# A minibinder against Actin-binding Rho-activating protein

A phenylalanine on a loop of Actin-binding Rho-activating protein, from Rhabditida, formed the meeting point for the third and fourth helices of a 78-residue minibinder.

Target sequence: MEQNDAIQSKDDVYSKDFAPKKINKDSSEYGRPKPGTLTEQRAKKAAAHVHREMLTLCEVVEDYGKRDKEDGPIRITFGRLFTIYVNISDKVVGTLLRARKHKMIDFEGEMLFQKRDDHVIITLLLEGSELKAAIRAHAAANPKD

Starting binder: MSYKEKAIEVLEEFLDAVEKGEEPSEEFVKKIASEVADVLEEAGELDEANVFREAKENAIIKEMRMQLRNYYDYLELQ

Predicted starting complex, target first:
């Protein structure tokens, strides 16, 4: 029986820079993984997965969003996006936060909660041929994705 | 311990249960949401606490799981 992709993976949160969670009061944060180590290989796989999740998010917003103006960006409310993501992944806000940092998406606020922030507008910054090119580039660089 | 660290501990209990592959019961998910809300209320973060109190009353279990995971991801990105 085929296994669905893990939608809830702690590795996605920890794999960037390999920062340990705070388990002990005296624990130090780890630095970047050294090239060629098993830890570095895991970090690269996790980063590629996070990047694919961001590209999927852009595709979803492109498919379900609307332009308010003919030449304007595609936009969708957070409440609607949350509802769509119920059947896609439970990591929608983590993906939104990362996508904003990478200039793929924009929105106001430090955090987004269903109900409270349903009205917040998500604006798509990476779309059309540029989005398609980014998806092809990602697939070429990460054939196992 | 800061309230964010306390919330992370509660949420890690939830994520550990999910990682074991069993679908968490509605009762367990509501318990976790209530515990997160309690941590937030004690810290004076009333708007955020209310999100988890209201989500418990109105949420489909899948949406409540998403809220818990989303909050965990946010705290970890800080």
């Amino acid at each position: 029986m085929e296994q669905n992709d893990a939608i809830q993976s702690k590795d996605d949160v920890y794999s960037k820079d390999f920062a340990p969670k705070k388990i002990n009061k005296d624990s130090s944060e780890y630095g970047r993984p050294k090239p060629g180590t098993l830890t570095e290989q895991r970090a690269k796989k996790a980063a590629a997965h996070v990047h694919r999740e961001m590209l999927t998010l852009c595709e979803v917003v492109e498919d379900y969003g609307k332009r308010d103006k003919e030449d304007g960006p595609i936009r969708i409310t957070f409440g609607r996006l949350f509802t769509i993501y119920v059947n896609i992944s439970d990591k929608v806000v983590g993906t939104l936060l990362r996508a904003r940092k990478h200039k793929m998406i924009d929105f106001e606020g430090e955090m987004l909660f269903q109900k409270r922030d349903d009205h917040v507008i998500i604006t798509l910054l990476l779309e059309g041929s540029e989005l398609k090119a980014a998806i092809r580039a990602h697939a070429a660089a990460n054939p196992k994705d | 311990m800061s309230y964010k660290e306390k919330a992370i501990e509660v949420l890690e209990e939830f994520l550990d249960a999910v990682e074991k592959g069993e679908e968490p019961s509605e009762e367990f998910v509501k318990k976790i949401a209530s515990e997160v809300a309690d941590v937030l209320e004690e810290a004076g973060e009333l708007d955020e606490a209310n999100v988890f109190r209201e989500a418990k009353e109105n949420a489909i279990i899948k949406e409540m799981r998403m809220q818990l995971r989303n909050y965990y991801d946010y705290l970890e990105l800080q």

Beside this residue, F113, binder helix 4 crossed a target surface that mixed nonpolar F82, V86, V93 and L97 with charged D90 and K91. All structures and effects described here were model predictions, untested by experiment.

## The scaffold and the F113 loop

The first variant, A7V, altered a helix 1 alanine with no lasting target contact. Due to this substitution, the predicted interaction was reinforced, and the variant became the running best. Valine also stayed clear of the target, so contacts did not explain the gain.

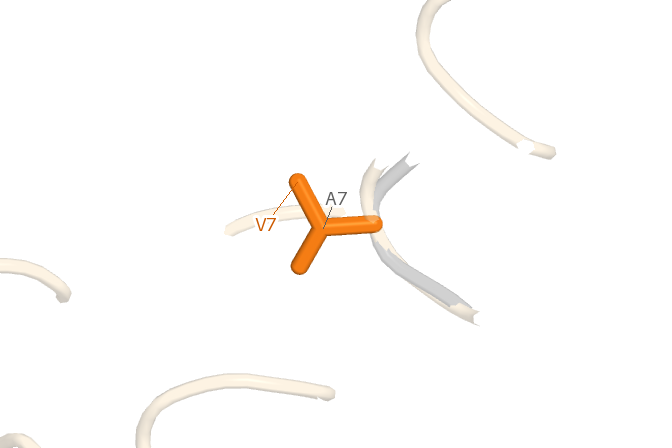
A7V, with the old side chain gray and the new orange; target residues, blue in other close-ups, are too distant to appear. The close-ups each come from a single predicted structure, whose polar contacts are dashed; the text goes by what most predictions agree on, which may be fewer bonds.

V51I enlarged a helix 3 valine resting on target F113. The variant was predicted to be affinity-lowering and was dropped. Isoleucine reached target R116 as well, but binder Q67 left target F82, suggesting a cost elsewhere in the interface.

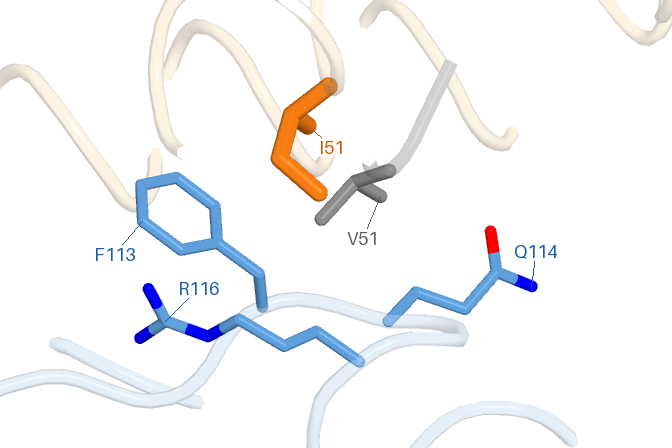
V51I beside target F113, Q114 and R116.

## Between F82 and Q114

E63I replaced a helix 4 glutamate that touched target F82 and hydrogen-bonded to Q114. Bearing it, the binder was expected to bind far less strongly, and it was set aside. No reliable binding arrangement emerged, leaving the cause uncertain.

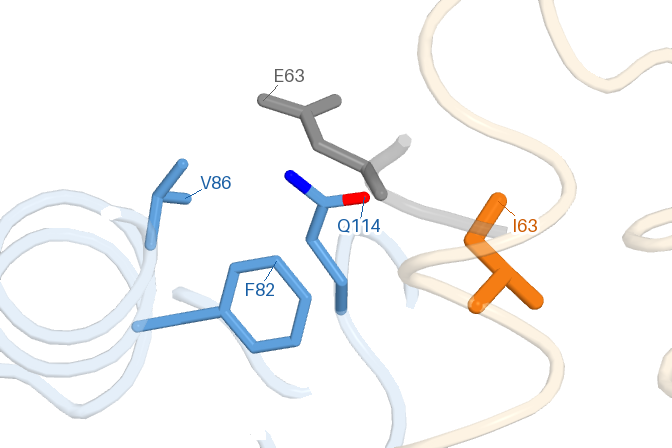
E63I superimposed on the earlier pose, with target F82, V86 and Q114.

I60P+E63I+E76K repeated that substitution alongside changes at loop residue I60 and helix 4 residue E76, neither in steady target contact. Together they reinforced the modelled interaction and were carried forward. I63 lay against target F82 without the hydrogen bond, and binder Y71 gained target M111. Isoleucine's effect evidently depended on its companions; proline might have stiffened the preceding loop, but was not tested alone.

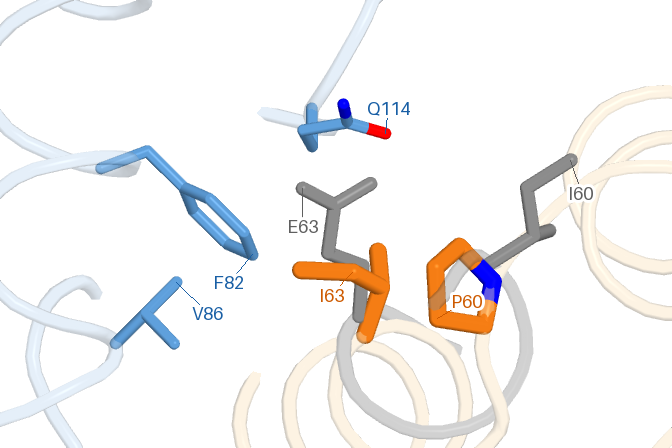
E63I and I60P with target F82, V86 and Q114.

## Around D90 and K91

L15V+E48V+R69Q changed a leucine outside the interface, a glutamate on target F113, and an arginine against target D90 and K91. This variant was computed to be affinity-enhancing and became the running best. V48 and Q69 preserved the packing, while binder D47, K62 and D73 formed salt bridges with target R116, D90 and K91, respectively. Relief of repulsion between binder R69 and target K91 was one plausible contribution.

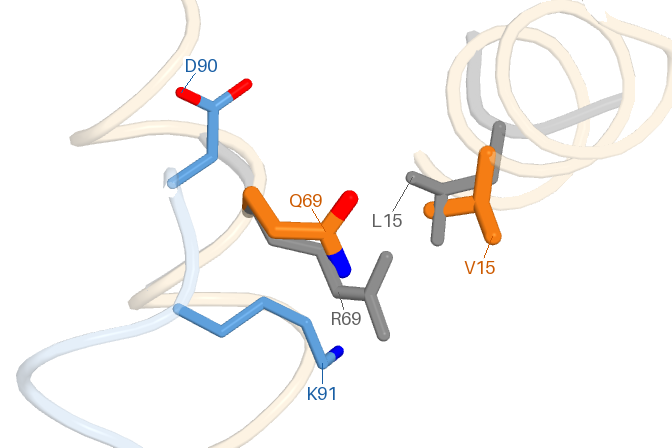
R69Q and L15V with target D90 and K91.

L68A shortened a helix 4 leucine that did not engage the target. With it, the binder was predicted to bind less strongly, so leucine stayed. Alanine made no contact either, although binder V51 gained target R116. The leucine may have supported the binder's own fold.

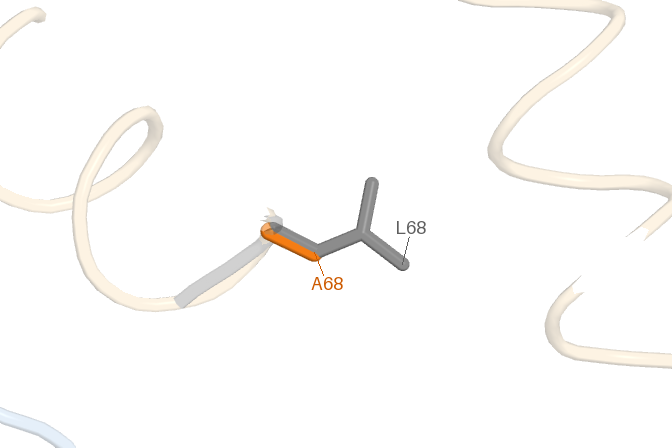
L68A, with the old binder superimposed on the new pose.

D47Y+K62Q+R65I replaced the aspartate paired with target R116, the lysine touching V86 and paired with D90, and an arginine that grazed D90. These changes severely undermined the predicted interaction and were discarded. The binder found no dependable placement, possibly because it had lost charged partners for both R116 and D90.

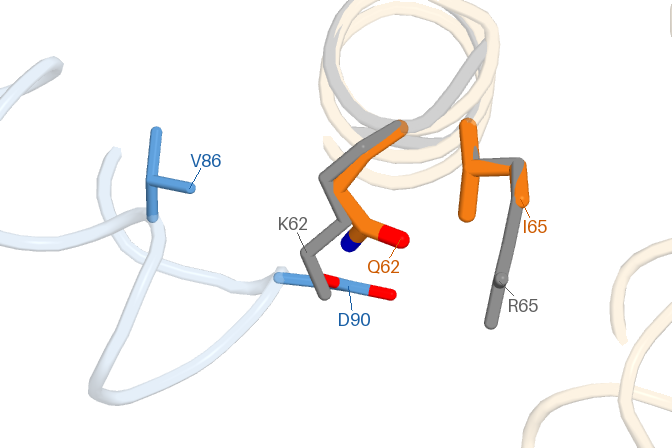
K62Q and R65I overlaid on the earlier pose, near target V86 and D90.

## Along helix 4

K4Y+N70A+Y74F altered a noncontacting lysine, an asparagine hydrogen-bonded to the backbone of target V92 and V93, and a tyrosine lying on target L97, E110 and M111 with a hydrogen bond to E110. The variant was modelled as roughly affinity-preserving, and the running best stood. A70 and F74 retained the packing without those bonds. Binder R65 gained a salt bridge while D47 and D73 lost theirs, so the hydrogen bonds appeared either dispensable or compensated.

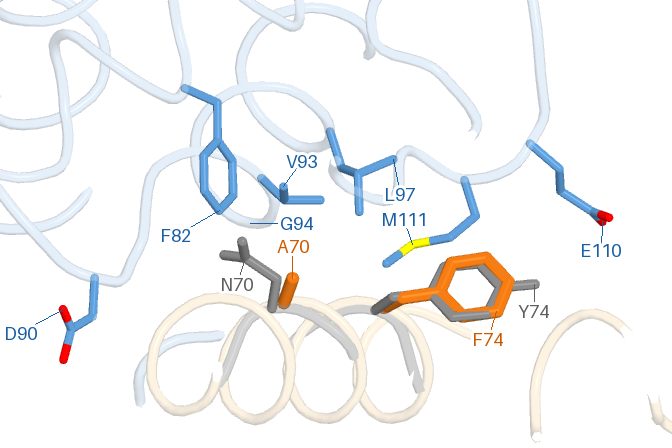
Y74F and N70A with target V93, L97, E110 and M111.

M66Y+Q67L+D73Y replaced the methionine seated among target F82, Y85, V86 and D90, the glutamine bonded to the Q114 backbone, and the aspartate paired with K91. Bearing these, the binder was expected to bind much less strongly, and none was kept. Its position could not be reliably defined; crowding by the tyrosines and loss of polar partners were both possible causes.

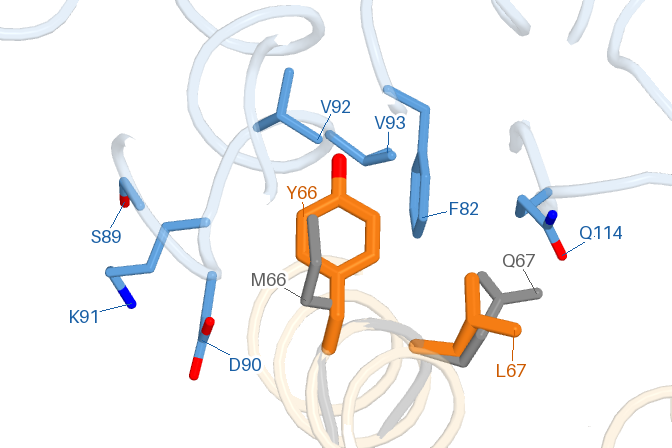
M66Y and Q67L overlaid on the earlier pose, with target F82, D90 and Q114.

## The R116 edge

D47E+V51I+K56A lengthened the aspartate paired with target R116, enlarged the valine on F113, and trimmed a noncontacting lysine. Due to this combination, the computed interaction was reinforced, giving a new running best. E47 maintained the salt bridge, I51 touched both F113 and R116, and binder R65 paired with target D90. Since V51I alone had been unfavorable, its value probably depended on the surrounding sequence.

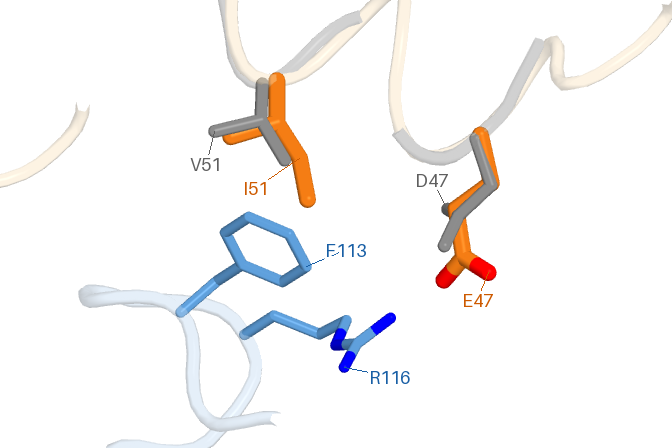
V51I and D47E near target F113 and R116, with the old binder overlaid on the new pose.

## The F82 patch and its acidic border

M66K put a charge in place of the methionine contacting target F82, Y85, V86 and D90. It was predicted to be strongly affinity-lowering and was rejected. Lysine bonded to the V86 and S89 backbone and paired with D90, but lost Y85, while binder K62 lost its own D90 bridge. The new polar contacts probably could not repay the cost of partly burying a charge.

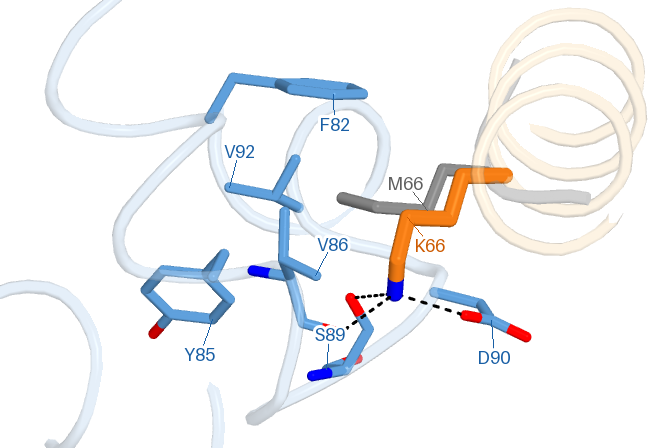
M66K among target F82, Y85, V86, S89 and D90.

Q69D replaced the glutamine lying against target D90 and K91. Bearing aspartate, the binder was modelled to bind far less strongly, so glutamine remained. The packing vanished, and binder D73 switched from target K91 to R98. Repulsion between the new carboxylate and nearby D90 was the likely cause.

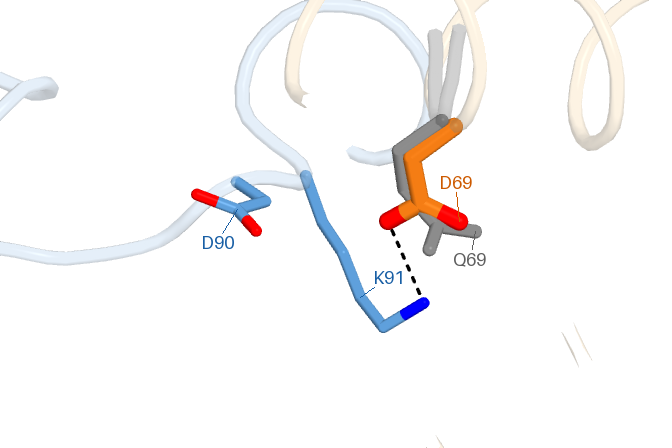
Q69D beside target D90 and K91.

## From V86 to L97

F52W+I63E+Y74P changed the residues resting on target F113, on F82, and on L97, E110 and M111, respectively. The set greatly undermined the predicted interaction and was dropped. W52 only brushed F113, E63 traded F82 for a Q114 hydrogen bond, and P74 touched V93, L97 and M111 but lost E110. Proline may also have disrupted helix 4.

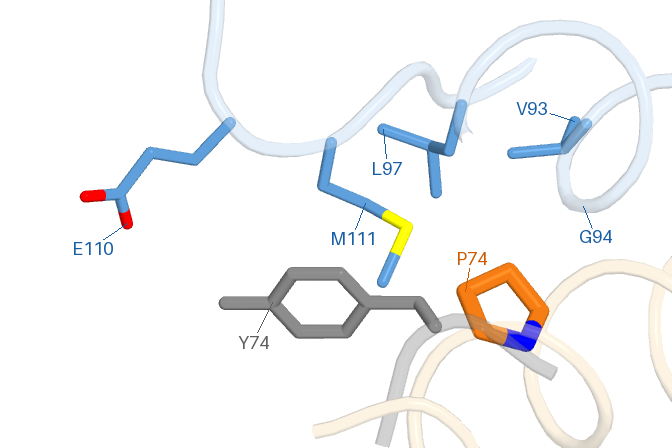
Y74P with target V93, L97, E110 and M111.

R65Y+M66K+L77M replaced the arginine paired with target D90, the methionine on the F82 patch, and a leucine touching target Y14, L97 and R98. The variant was computed to be sharply affinity-lowering and was not retained. The binder shifted, Y65 found no steady partner, and M77 lost Y14. K66 made the same contacts as before and might alone have accounted for the decline.

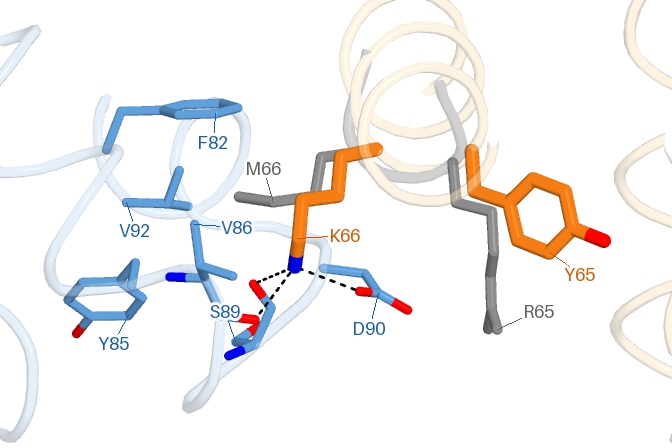
M66K and R65Y with target F82, Y85, V86 and D90.

K62R+Y74H+L77V altered the lysine on target V86 and D90, and the tyrosine and leucine sharing target L97. With these, the binder was expected to bind much less strongly, and the running best was unchanged. R62 and H74 largely preserved their predecessors' contacts, whereas V77 lost target Y14, L97 and R98, suggesting that valine was too short.

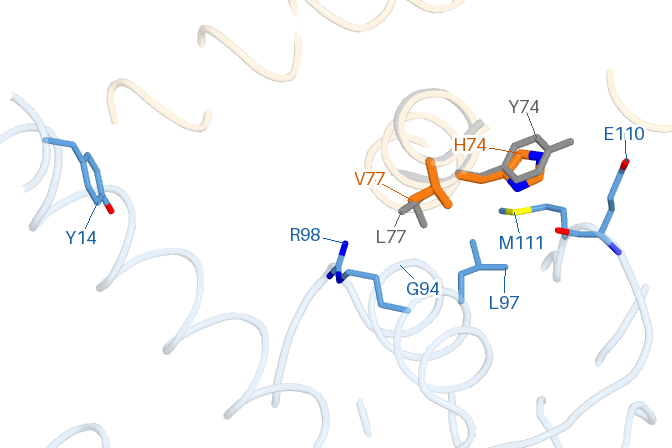
Y74H and L77V with target Y14, L97, R98 and E110.

## The polar contacts from D90 to G94

I51N+Q69E+K76E changed the isoleucine on target F113 and R116, the glutamine on D90 and K91, and a lysine without a target partner. Together they heavily undermined the modelled interaction and were discarded. N51 kept only F113, and binder E47 lost its R116 bridge. E69 sat near target D90, consistent with the repulsion inferred for aspartate.

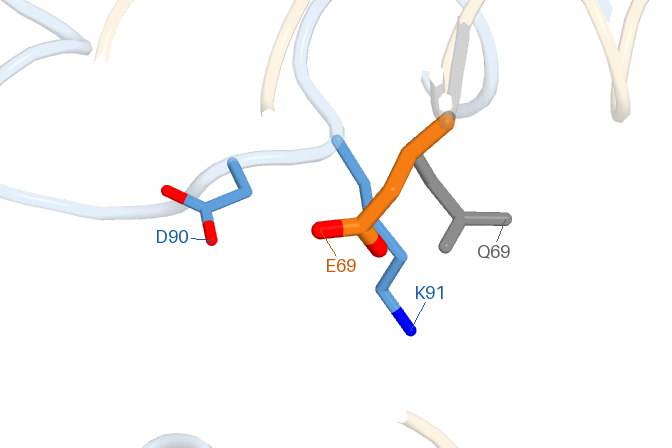
Q69E near target D90 and K91, with the old binder overlaid on the new pose.

N70D+Y74K+K76V replaced the asparagine bonded to target V93, the tyrosine on L97, E110 and M111, and the same unpartnered lysine. The variant was predicted to be markedly affinity-lowering and was set aside. The binder moved, D70 bonded to the backbone of target V92, V93 and G94, and K74 lost E110 despite its complementary charge. Extra hydrogen bonds perhaps could not offset desolvation and the missing aromatic ring.

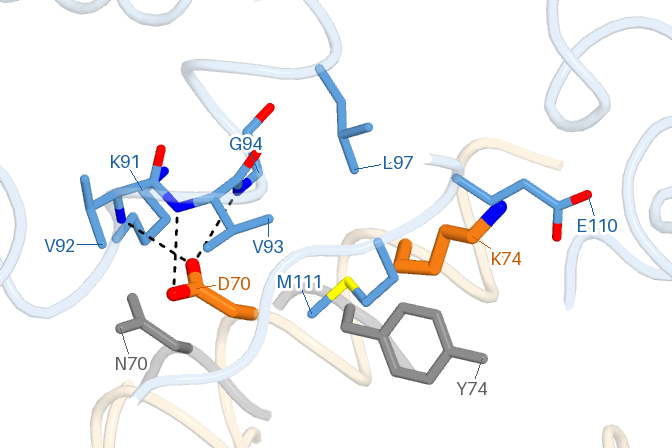
N70D and Y74K with target V92, V93, G94, L97 and E110.

## The whole interface

The best design carried A7V+L15V+D47E+E48V+V51I+K56A+I60P+E63I+R69Q+E76K. It had a confidently modelled interface and was predicted to bind far better than the start.

Final binder: MSYKEKVIEVLEEFVDAVEKGEEPSEEFVKKIASEVADVLEEAGELEVANIFREAAENAPIKIMRMQLQNYYDYLKLQ

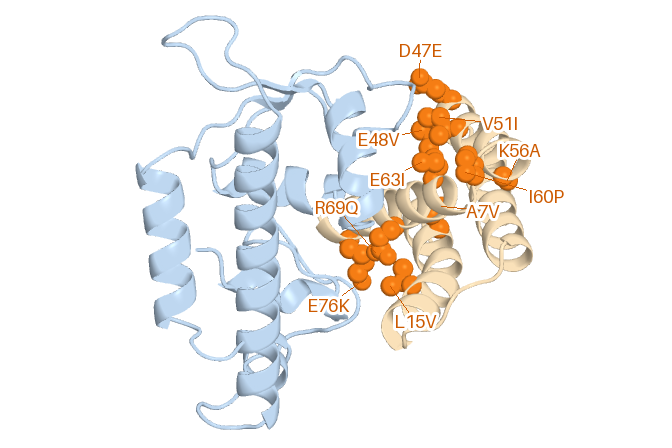
The final complex, with the target pale blue, the binder pale orange and the substituted side chains as orange spheres.

The predictions favored a nonpolar core: binder M66 on target F82, Y85 and V86; V48, I51, F52 and Y71 around target F113; and tyrosine or perhaps phenylalanine at 74, with leucine at 77, over target L97. Isoleucines at binder positions 51 and 63 were favored only in combination with other changes. Around this core, the preferred design paired binder E47 with target R116, K62 and R65 with target D90, and D73 with target K91, while neutral glutamine suited position 69 beside the target's opposite charges.

The predictions most clearly disfavored lysine at 66 and an acid at 69, and to a lesser degree alanine at 68. Combined variants also cautioned against removing the salt bridges, shortening L77, or placing proline or lysine at 74.